Engineer: An aspartate sits in a loop just past a short helix of our target, a UMP kinase from Campylobacterota, possibly a single domain of it. The binder is an antibody Fv, numbered sequentially along each chain.

Target: MGSDLIIKATKVDGIYDKDPNKFKDAKKLDTLSYNDALIGDIEVMDDTAISLAKDNKLPIVVCNMFKKGNLLQVIKHQQGVFSMVK

Starting heavy and light chains: VH: QVQLVQSGAEVRKPGASVTVSCKTSGYIFTKRRIVWVRQAPGQGLEWMGVILPESGEVYFAQKFKGRVTLTRDTSTSTVFMELSSLRSDDTAIYYCARIYSPGVDYDEEDNSDFWGQGTLVTVSS VL: DIVMTQSPLSLPVTPGEAASISCRSSQSLDEGPIPGLIDWYLQKPGQSPQLLIYLVSNRATGVPHRFSGSGSGTEFTLKISRVEAEDVGVYYCMQRSSDWTFGQGTKVEIK

Structure prediction before any mutation:
């Protein structure tokens, strides 16, 4: 069995400190903890899914599904452009 | 337009309980967390806890565990904070707030927070 | 709990003067490439708090460019390049990595 991951496929390259489509200086947050999302109020996905991922120790990968080849690079090689919640 | 409107001032005796309501409007209620913060007279801000309205899941500051209850009513887009076993040092202004949540989805226009107007709770004998 | 310690606690300023408020955390808020979950709030007299800076250095909507934030690890700074009369109030730093904890506040007032 390969590595188990939760994929949050989005329109943006990952988790950002502000809207990357509006601000050229938006910075991608490469890695967050589950509690950064749950308690720290960083929007990743619905809270039930984050809580379940935390309980099962499943990393969440946030990546752009509209960037050509990116989803495959992330899934198969853990490369490409993404943010991770673990 | 996002708005948080709190219930009015309360007076209680030590040992009683109090509930403060926070009615929200202008956004999808279940999409954002609501935090509770209090401020004793002449003092700084103190976080009490947070409710995740979609699931009803709550997280509390350790100081308030066992005394604070956060609930919500999704049909009225309202959050409730109950503080029990009141003491005189619980006299404070209690705020609900929806803070800015950076992250993934930026469908909303503003990088803003929204606070209720505050509710004075006075605990005296 | 992470303790946030602000200095100074009182900051009288002359309009047009620069101001600097520091905030020190009891443990590092850096855990890799992210500088930490730290925000700055202003509470003007008689008002609810309002967000100024989020995630160390990002200005909230409508916040003038005279406000800037910086820092990493255990030390964070809010700077006001030229204080105006409307900037009077109490400034709080706040971290939100696990629980939320506020600094004690820095009262900025015109002298």
């Amino acid at each position: 069995m390969g590595s188990d991951l939760i994929i949050k496929a989005t329109k943006v390259d990952g988790i950002y400190d502000k809207d990357p489509n509006k601000f050229k200086d938006a910075k991608k947050l490469d890695t967050l903890s589950y509690n950064d999302a749950l308690i720290g109020d960083i929007e990743v996905m619905d809270d039930t899914a984050i809580s379940l991922a935390k309980d099962n120790k499943l990393p969440i990968v946030v990546c752009n599904m509209f960037k050509k080849g990116n989803l495959l690079q992330v899934i198969k090689h853990q490369q490409g452009v993404f943010s991770m919640v673990k | 337009q996002v708005q948080l409107v709190q219930s009015g001032a309360e007076v209680r005796k030590p040992g009683a309980s109090v509930t403060v309501s926070c009615k929200t409007s202008g956004y999808i209620f279940t999409k954002r967390r609501i935090v509770w913060v209090r401020q004793a007279p002449g003092q700084g801000l103190e976080w009490m806890g947070v409710i995740l309205p979609e699931s009803g899941e709550v997280y509390f500051a350790q100081k308030f565990k066992g005394r604070v209850t956060l609930t919500r009513d999704t049909s009225t887009s309202t959050v409730f904070m109950e503080l029990s076993s009141l003491r005189s040092d619980d006299t404070a202004i209690y705020y609900c707030a929806r803070i800015y949540s950076p992250g993934v989805d930026y469908d909303e226009e503003d990088n803003s927070d929204f606070w209720g107007q505050g509710t004075l709770v006075t605990v005296s004998s | 709990d992470i303790v946030m310690t602000q200095s100074p606690l009182s900051l009288p300023v002359t309009p047009g003067e620069a101001a600097s408020i520091s905030c020190r955390s009891s443990q590092s808020l850096d855990e890799g490439p992210i500088p930490g979950l730290i925000d700055w709030y202003l509470q003007k007299p008689g008002q609810s708090p309002q967000l100024l800076i989020y995630l160390v250095s990002n200005r909230a909507t409508g916040v003038p460019h005279r406000f800037s934030g910086s820092g990493s690890g255990t030390e964070f700074t809010l700077k006001i390049s030229r204080v105006e009369a409307e900037d009077v109030g109490v400034y709080y730093c706040m971290q939100r990595s696990s629980d939320w904890t506020f600094g004690q506040g820095t009262k900025v007032e015109i002298k």

How does the antibody meet that residue?

Analyst: It is target Asp41, held by heavy Arg33 and Ser101. Nearby, heavy Tyr59 rests on target Leu38 and Ile39, while CDR-H3 hydrogen-bonds to the target's backbone. All structures here are modelled, so every effect on binding is a prediction, not a measurement.

Engineer: Each round is compared with the best design so far, the parent sequence. We begin with heavy serine 55 to asparagine in CDR-H2 and light asparagine 58 to aspartate in CDR-L2.

Analyst: Affinity is expected to stay about the same. Heavy Asn55 gains a hydrogen bond to target Ser51. Light Asp58 trades hydrogen bonds with target Asp17 and Lys18 for a salt bridge to Lys18, but lies near target Asp25, so attraction and repulsion may cancel. Neither mutation is kept.

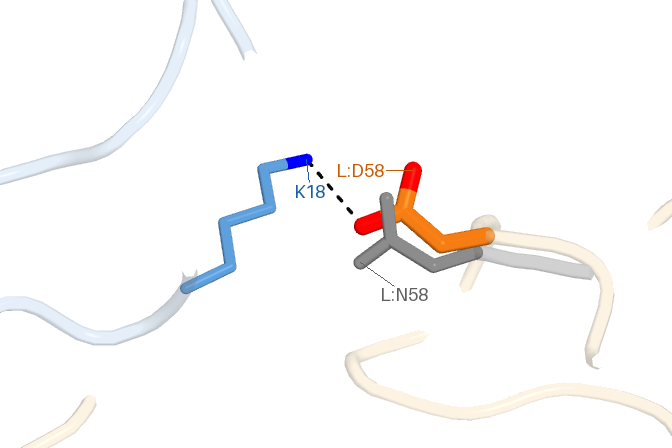
Light asparagine 58 to aspartate beside target Lys18, with the old side chain gray, the new one orange and target residues blue. Each close-up shows one of several predicted models, with close polar atoms joined by dashes; some don't hold up in repeat predictions, and the text doesn't count them.

Engineer: What about light asparagine 58 to glutamate, with light tryptophan 100 to tyrosine in CDR-L3?

Analyst: No real change in affinity is expected, so the parent sequence stays. The longer acid meets the same opposing charges, target Lys18 and Asp25. Light Tyr100 hydrogen-bonds to target Asp41, whereas tryptophan bonded to the backbone of Ile39. These look like even trades.

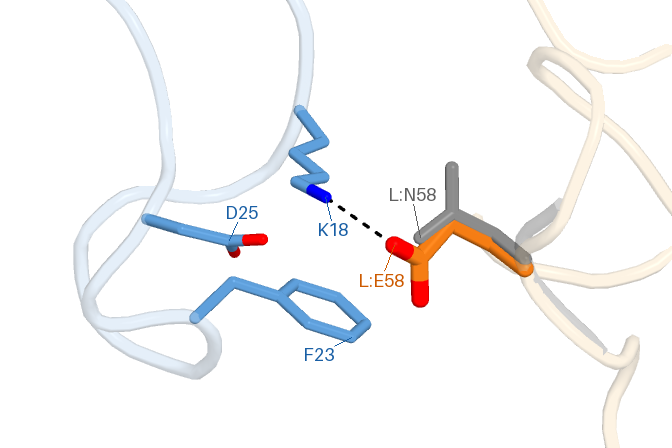
Light asparagine 58 to glutamate, with target Lys18, Phe23 and Asp25.

Engineer: And heavy tyrosine 100 to arginine in CDR-H3, with light leucine 55 to arginine in CDR-L2?

Analyst: That pair is expected to reduce affinity sharply and is discarded. The tyrosine only grazed target Asp41, and the leucine lay against target Asp17. Arginines might seem suited to those acids, but the complex can no longer be modelled reliably, and neither mutation can be singled out.

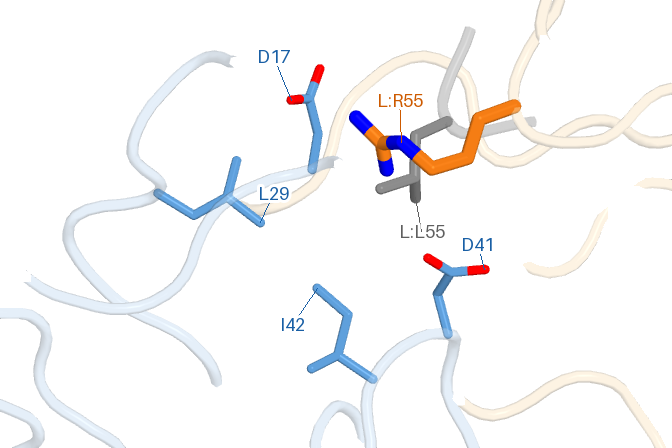
Light leucine 55 to arginine, with target Asp17, Leu29, Asp41 and Ile42.

Engineer: How does heavy proline 102 to valine, in CDR-H3, fare?

Analyst: It is expected to reduce affinity, so proline stays. Proline touches target Asp17 and Ile42 and makes a backbone hydrogen bond with Glu43. Valine gives no dependable placement, perhaps because the loop relies on the ring's rigidity.

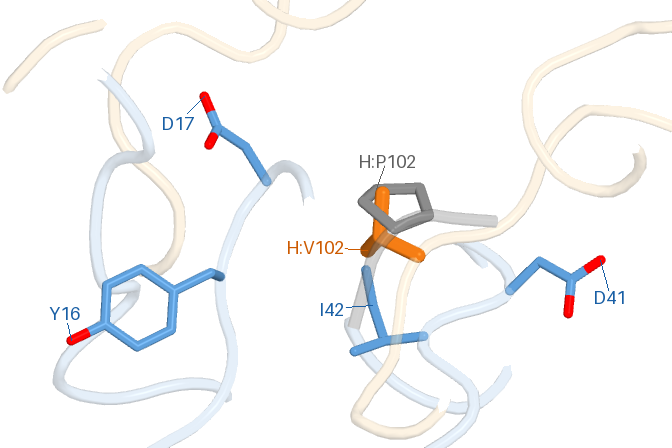
Heavy proline 102 to valine, with target Tyr16, Asp17, Asp41 and Ile42.

Engineer: Take heavy valine 104 to threonine in CDR-H3, with light serine 98 to asparagine in CDR-L3.

Analyst: Expected affinity is essentially unchanged, and both are set aside. Valine nestles against target Thr10, Ile15 and Val44. Threonine, similar in shape, keeps Ile15 and hydrogen-bonds to the backbone of Val44, which may offset the lost packing. Light position 98 only brushes target Ile39 either way.

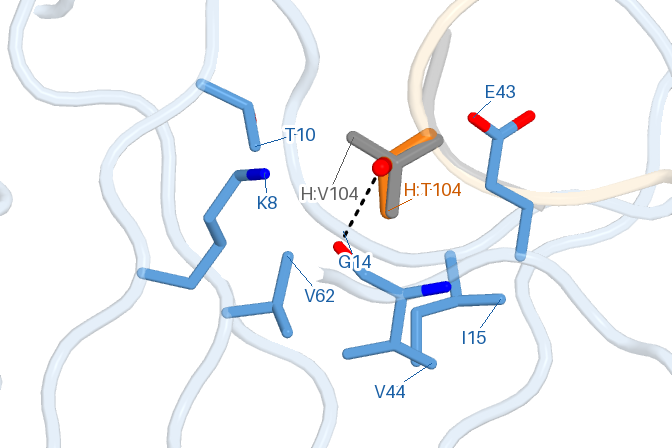
Heavy valine 104 to threonine, with target Thr10, Ile15, Glu43 and Val44.

Engineer: What does light tryptophan 100 to isoleucine do?

Analyst: This mutation is expected to enhance affinity, and it enters the parent sequence. Tryptophan's hydrogen bond to the backbone of target Ile39 disappears, and isoleucine hardly reaches that residue. However, light Ser98 gains hydrogen bonds to target Ser33 and Asp36, and heavy Ser101 to the backbone of Asp41. Removing the bulky ring may let its neighbours settle closer.

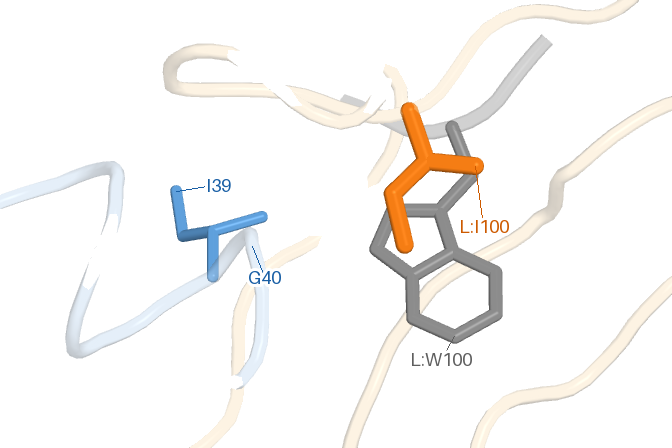
Light tryptophan 100 to isoleucine, with target Ile39 and Gly40.

Engineer: And heavy arginine 33 to tyrosine, in CDR-H1?

Analyst: It is expected to reduce affinity greatly, so it is rejected. Arginine now forms salt bridges with target Asp41 and Asp47 and hydrogen-bonds to the backbone of Ala37 and Leu38. Tyrosine yields no trustworthy arrangement, suggesting that this cluster of oxygens needs a positive charge.

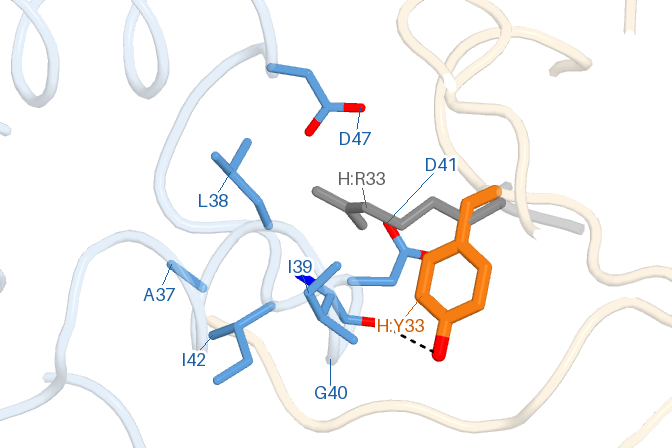
Heavy arginine 33 to tyrosine, with target Ala37, Leu38, Asp41 and Asp47.

Engineer: Suppose we combine heavy arginine 33 to lysine with heavy valine 104 to isoleucine.

Analyst: Together they are expected to enhance affinity, and both carry forward. Lysine preserves the salt bridges and the bond to target Ala37, and lies against Leu38. Isoleucine keeps target Thr10 and Val44, exchanging Ile15 for Lys8. Retained charge with slightly different packing may explain the gain, but the credit cannot be divided.

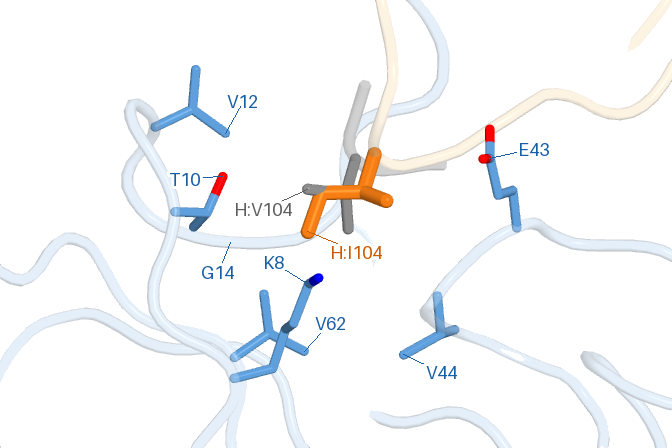
Heavy valine 104 to isoleucine, with target Lys8, Thr10, Glu43 and Val44.

Engineer: What happens with heavy isoleucine 104 to phenylalanine?

Analyst: A large drop in affinity is expected, and isoleucine remains. Phenylalanine loses target Lys8, Thr10 and Val44, along with the backbone bond to Glu43, and merely rests against that glutamate. The recess apparently accepts compact branched side chains but not this ring.

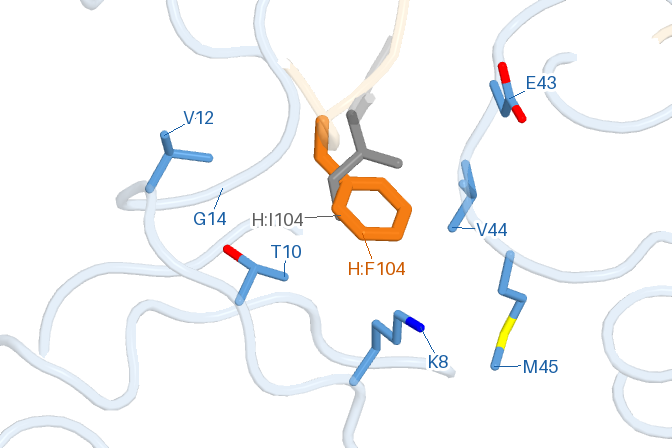
Heavy isoleucine 104 to phenylalanine, with target Lys8, Thr10, Glu43 and Val44.

Engineer: How about heavy serine 101 to arginine, in CDR-H3?

Analyst: Arginine is expected to enhance affinity and joins the parent sequence. Serine's hydrogen bonds to target Asp41 go, but the longer side chain lies along Asp41 and Glu43, forming a salt bridge with the latter. Reach and positive charge plausibly suit this acidic loop.

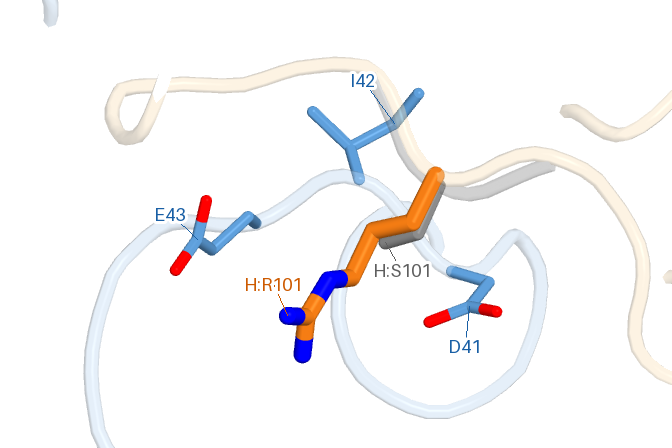
Heavy serine 101 to arginine, with target Asp41, Ile42 and Glu43.

Engineer: Consider heavy tyrosine 59 to arginine in CDR-H2, with heavy tyrosine 106 to phenylalanine in CDR-H3.

Analyst: These are expected to reduce affinity substantially, and neither survives. Arg59 abandons target Leu38 and Ile39. Phe106 still covers target Lys18, Asp19 and Pro20, but lacks tyrosine's hydrogen bond to the backbone of Tyr16. The antibody also shifts, so heavy Trp47 leaves target Ile39 and heavy Lys33 loses target Asp47. Either mutation could contribute.

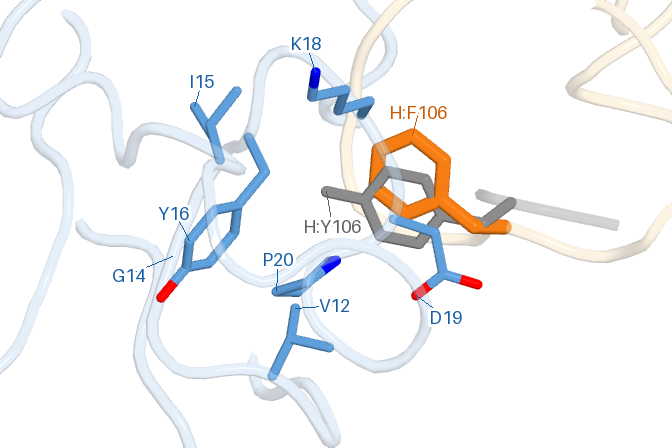
Heavy tyrosine 106 to phenylalanine, with target Tyr16, Lys18, Asp19 and Pro20.

Engineer: In CDR-L1, what of light glutamate 31 to valine and light glycine 32 to proline?

Analyst: The pair is expected to enhance affinity and is adopted. Neither original residue had a lasting contact. Now Val31 meets target Leu29, Pro32 makes a backbone hydrogen bond with target Asp30, and light Pro33 reaches target Lys27. A stiffer, more hydrophobic loop may extend the interface, outweighing the loss of the bonds from heavy Arg101 and Ile104 to target Glu43.

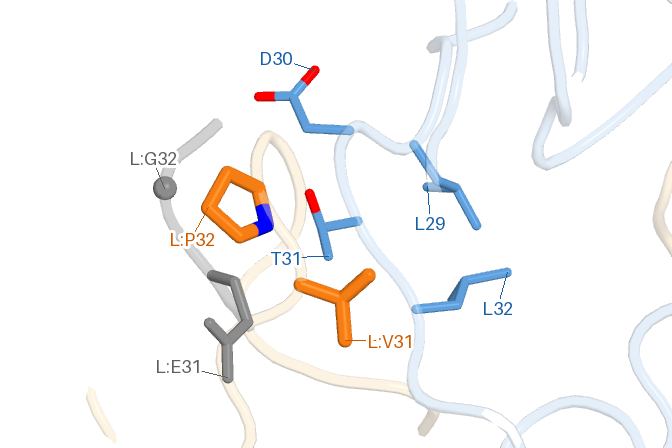
Light glutamate 31 to valine and glycine 32 to proline, with target Leu29, Asp30, Thr31 and Leu32.

Engineer: And heavy arginine 101 to alanine, with light serine 98 to asparagine?

Analyst: They are expected to reduce affinity, leaving the parent sequence in place. Alanine touches target Asp41 but no longer Glu43. Asn98 keeps bonds to target Ser33 and Asp36 and adds contact with Asn35, though serine's side-chain bond to Asp36 goes. Losing arginine fits its earlier benefit, but this round cannot separate the two.

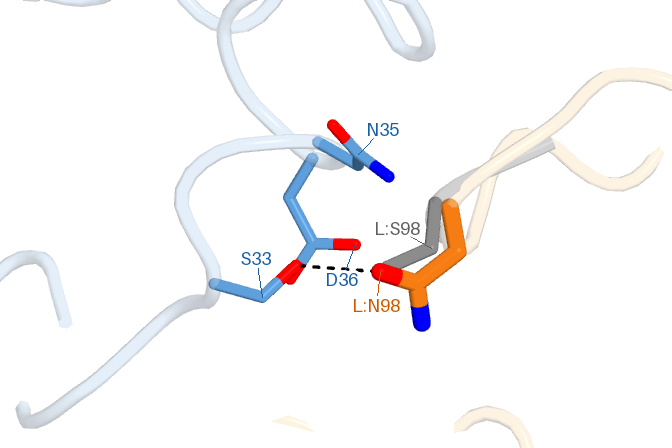
Light serine 98 to asparagine, with target Ser33, Asn35 and Asp36.

Engineer: What about light isoleucine 100 to threonine?

Analyst: Threonine is expected to reduce affinity markedly and is not kept. Both residues only skim target Ile39, so direct contacts do not explain this. Elsewhere, heavy Ile104 loses target Val44 and light Pro33 loses target Lys27. Isoleucine may support the surrounding loops, but that is conjecture.

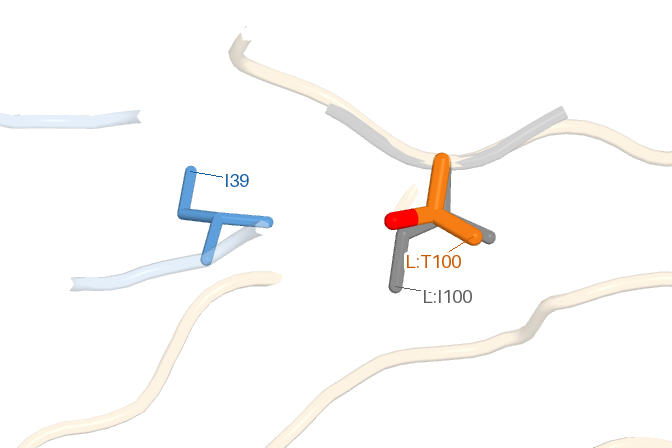
Light isoleucine 100 to threonine, beside target Ile39.

Engineer: How does heavy tyrosine 59 to lysine compare?

Analyst: Here affinity is expected to fall steeply, so tyrosine stays. Lysine holds on to target Ile39 but loses Leu38. Like the earlier arginine, it puts a flexible, charged side chain by a hydrophobic patch that a flat ring probably covers better.

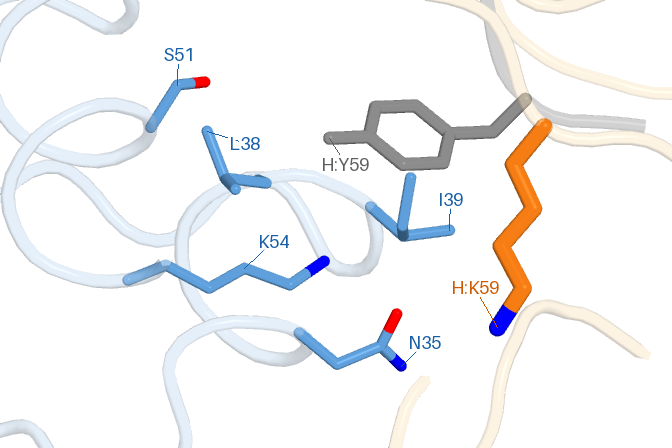
Heavy tyrosine 59 to lysine, with target Leu38, Ile39 and Lys54.

Engineer: And heavy proline 102 to valine, on the current parent sequence?

Analyst: It is expected to reduce affinity, this time severely, and is dropped. Valine keeps target Ile42 and the backbone bond to Glu43, even adding Asp17, so its own contacts do not explain the loss. Heavy Ile104 slips off target Val44, consistent with proline shaping the loop.

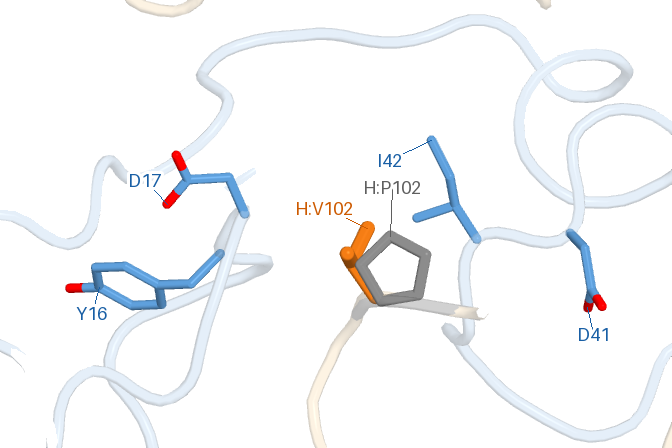
Heavy proline 102 to valine in the later parent sequence, with target Tyr16, Asp17, Asp41 and Ile42.

Engineer: Which design comes out best overall?

Analyst: The one carrying heavy Lys33, Arg101 and Ile104 with light Val31, Pro32 and Ile100. Its interface is modelled with confidence, and its expected affinity is far above that of the start.

Final heavy and light chains: VH: QVQLVQSGAEVRKPGASVTVSCKTSGYIFTKRKIVWVRQAPGQGLEWMGVILPESGEVYFAQKFKGRVTLTRDTSTSTVFMELSSLRSDDTAIYYCARIYRPGIDYDEEDNSDFWGQGTLVTVSS VL: DIVMTQSPLSLPVTPGEAASISCRSSQSLDVPPIPGLIDWYLQKPGQSPQLLIYLVSNRATGVPHRFSGSGSGTEFTLKISRVEAEDVGVYYCMQRSSDITFGQGTKVEIK

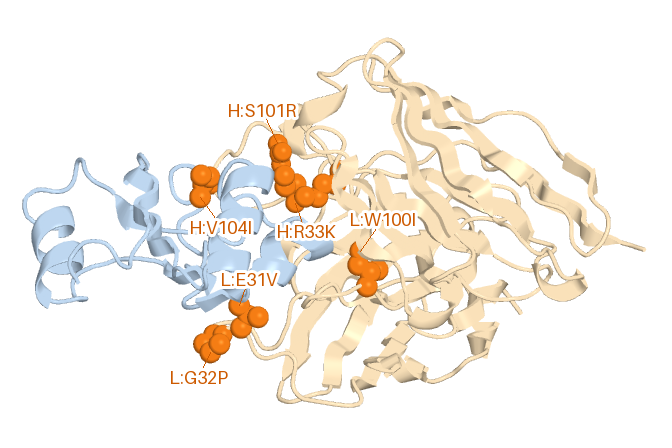
The whole final complex, with the target pale blue, the binder pale orange and side chains that differ from the start as orange spheres.

Engineer: So what does this target want from a binder?

Analyst: The predictions favor positive side chains against its acids: lysine or arginine at heavy 33 for target Asp41 and Asp47, and arginine at heavy 101 along Asp41 and Glu43. They favor heavy Tyr59 over target Leu38 and Ile39, proline at heavy 102, and a compact branched residue at heavy 104 against target Val44. In the light chain, they favor isoleucine at 100, and valine with proline at 31 and 32 beside target Leu29 and Asp30.

Acids at light 58 show no predicted benefit. The models argue against tyrosine at heavy 33, phenylalanine at heavy 104, valine at heavy 102, threonine at light 100, positive charge at heavy 59, and paired arginines at heavy 100 and light 55.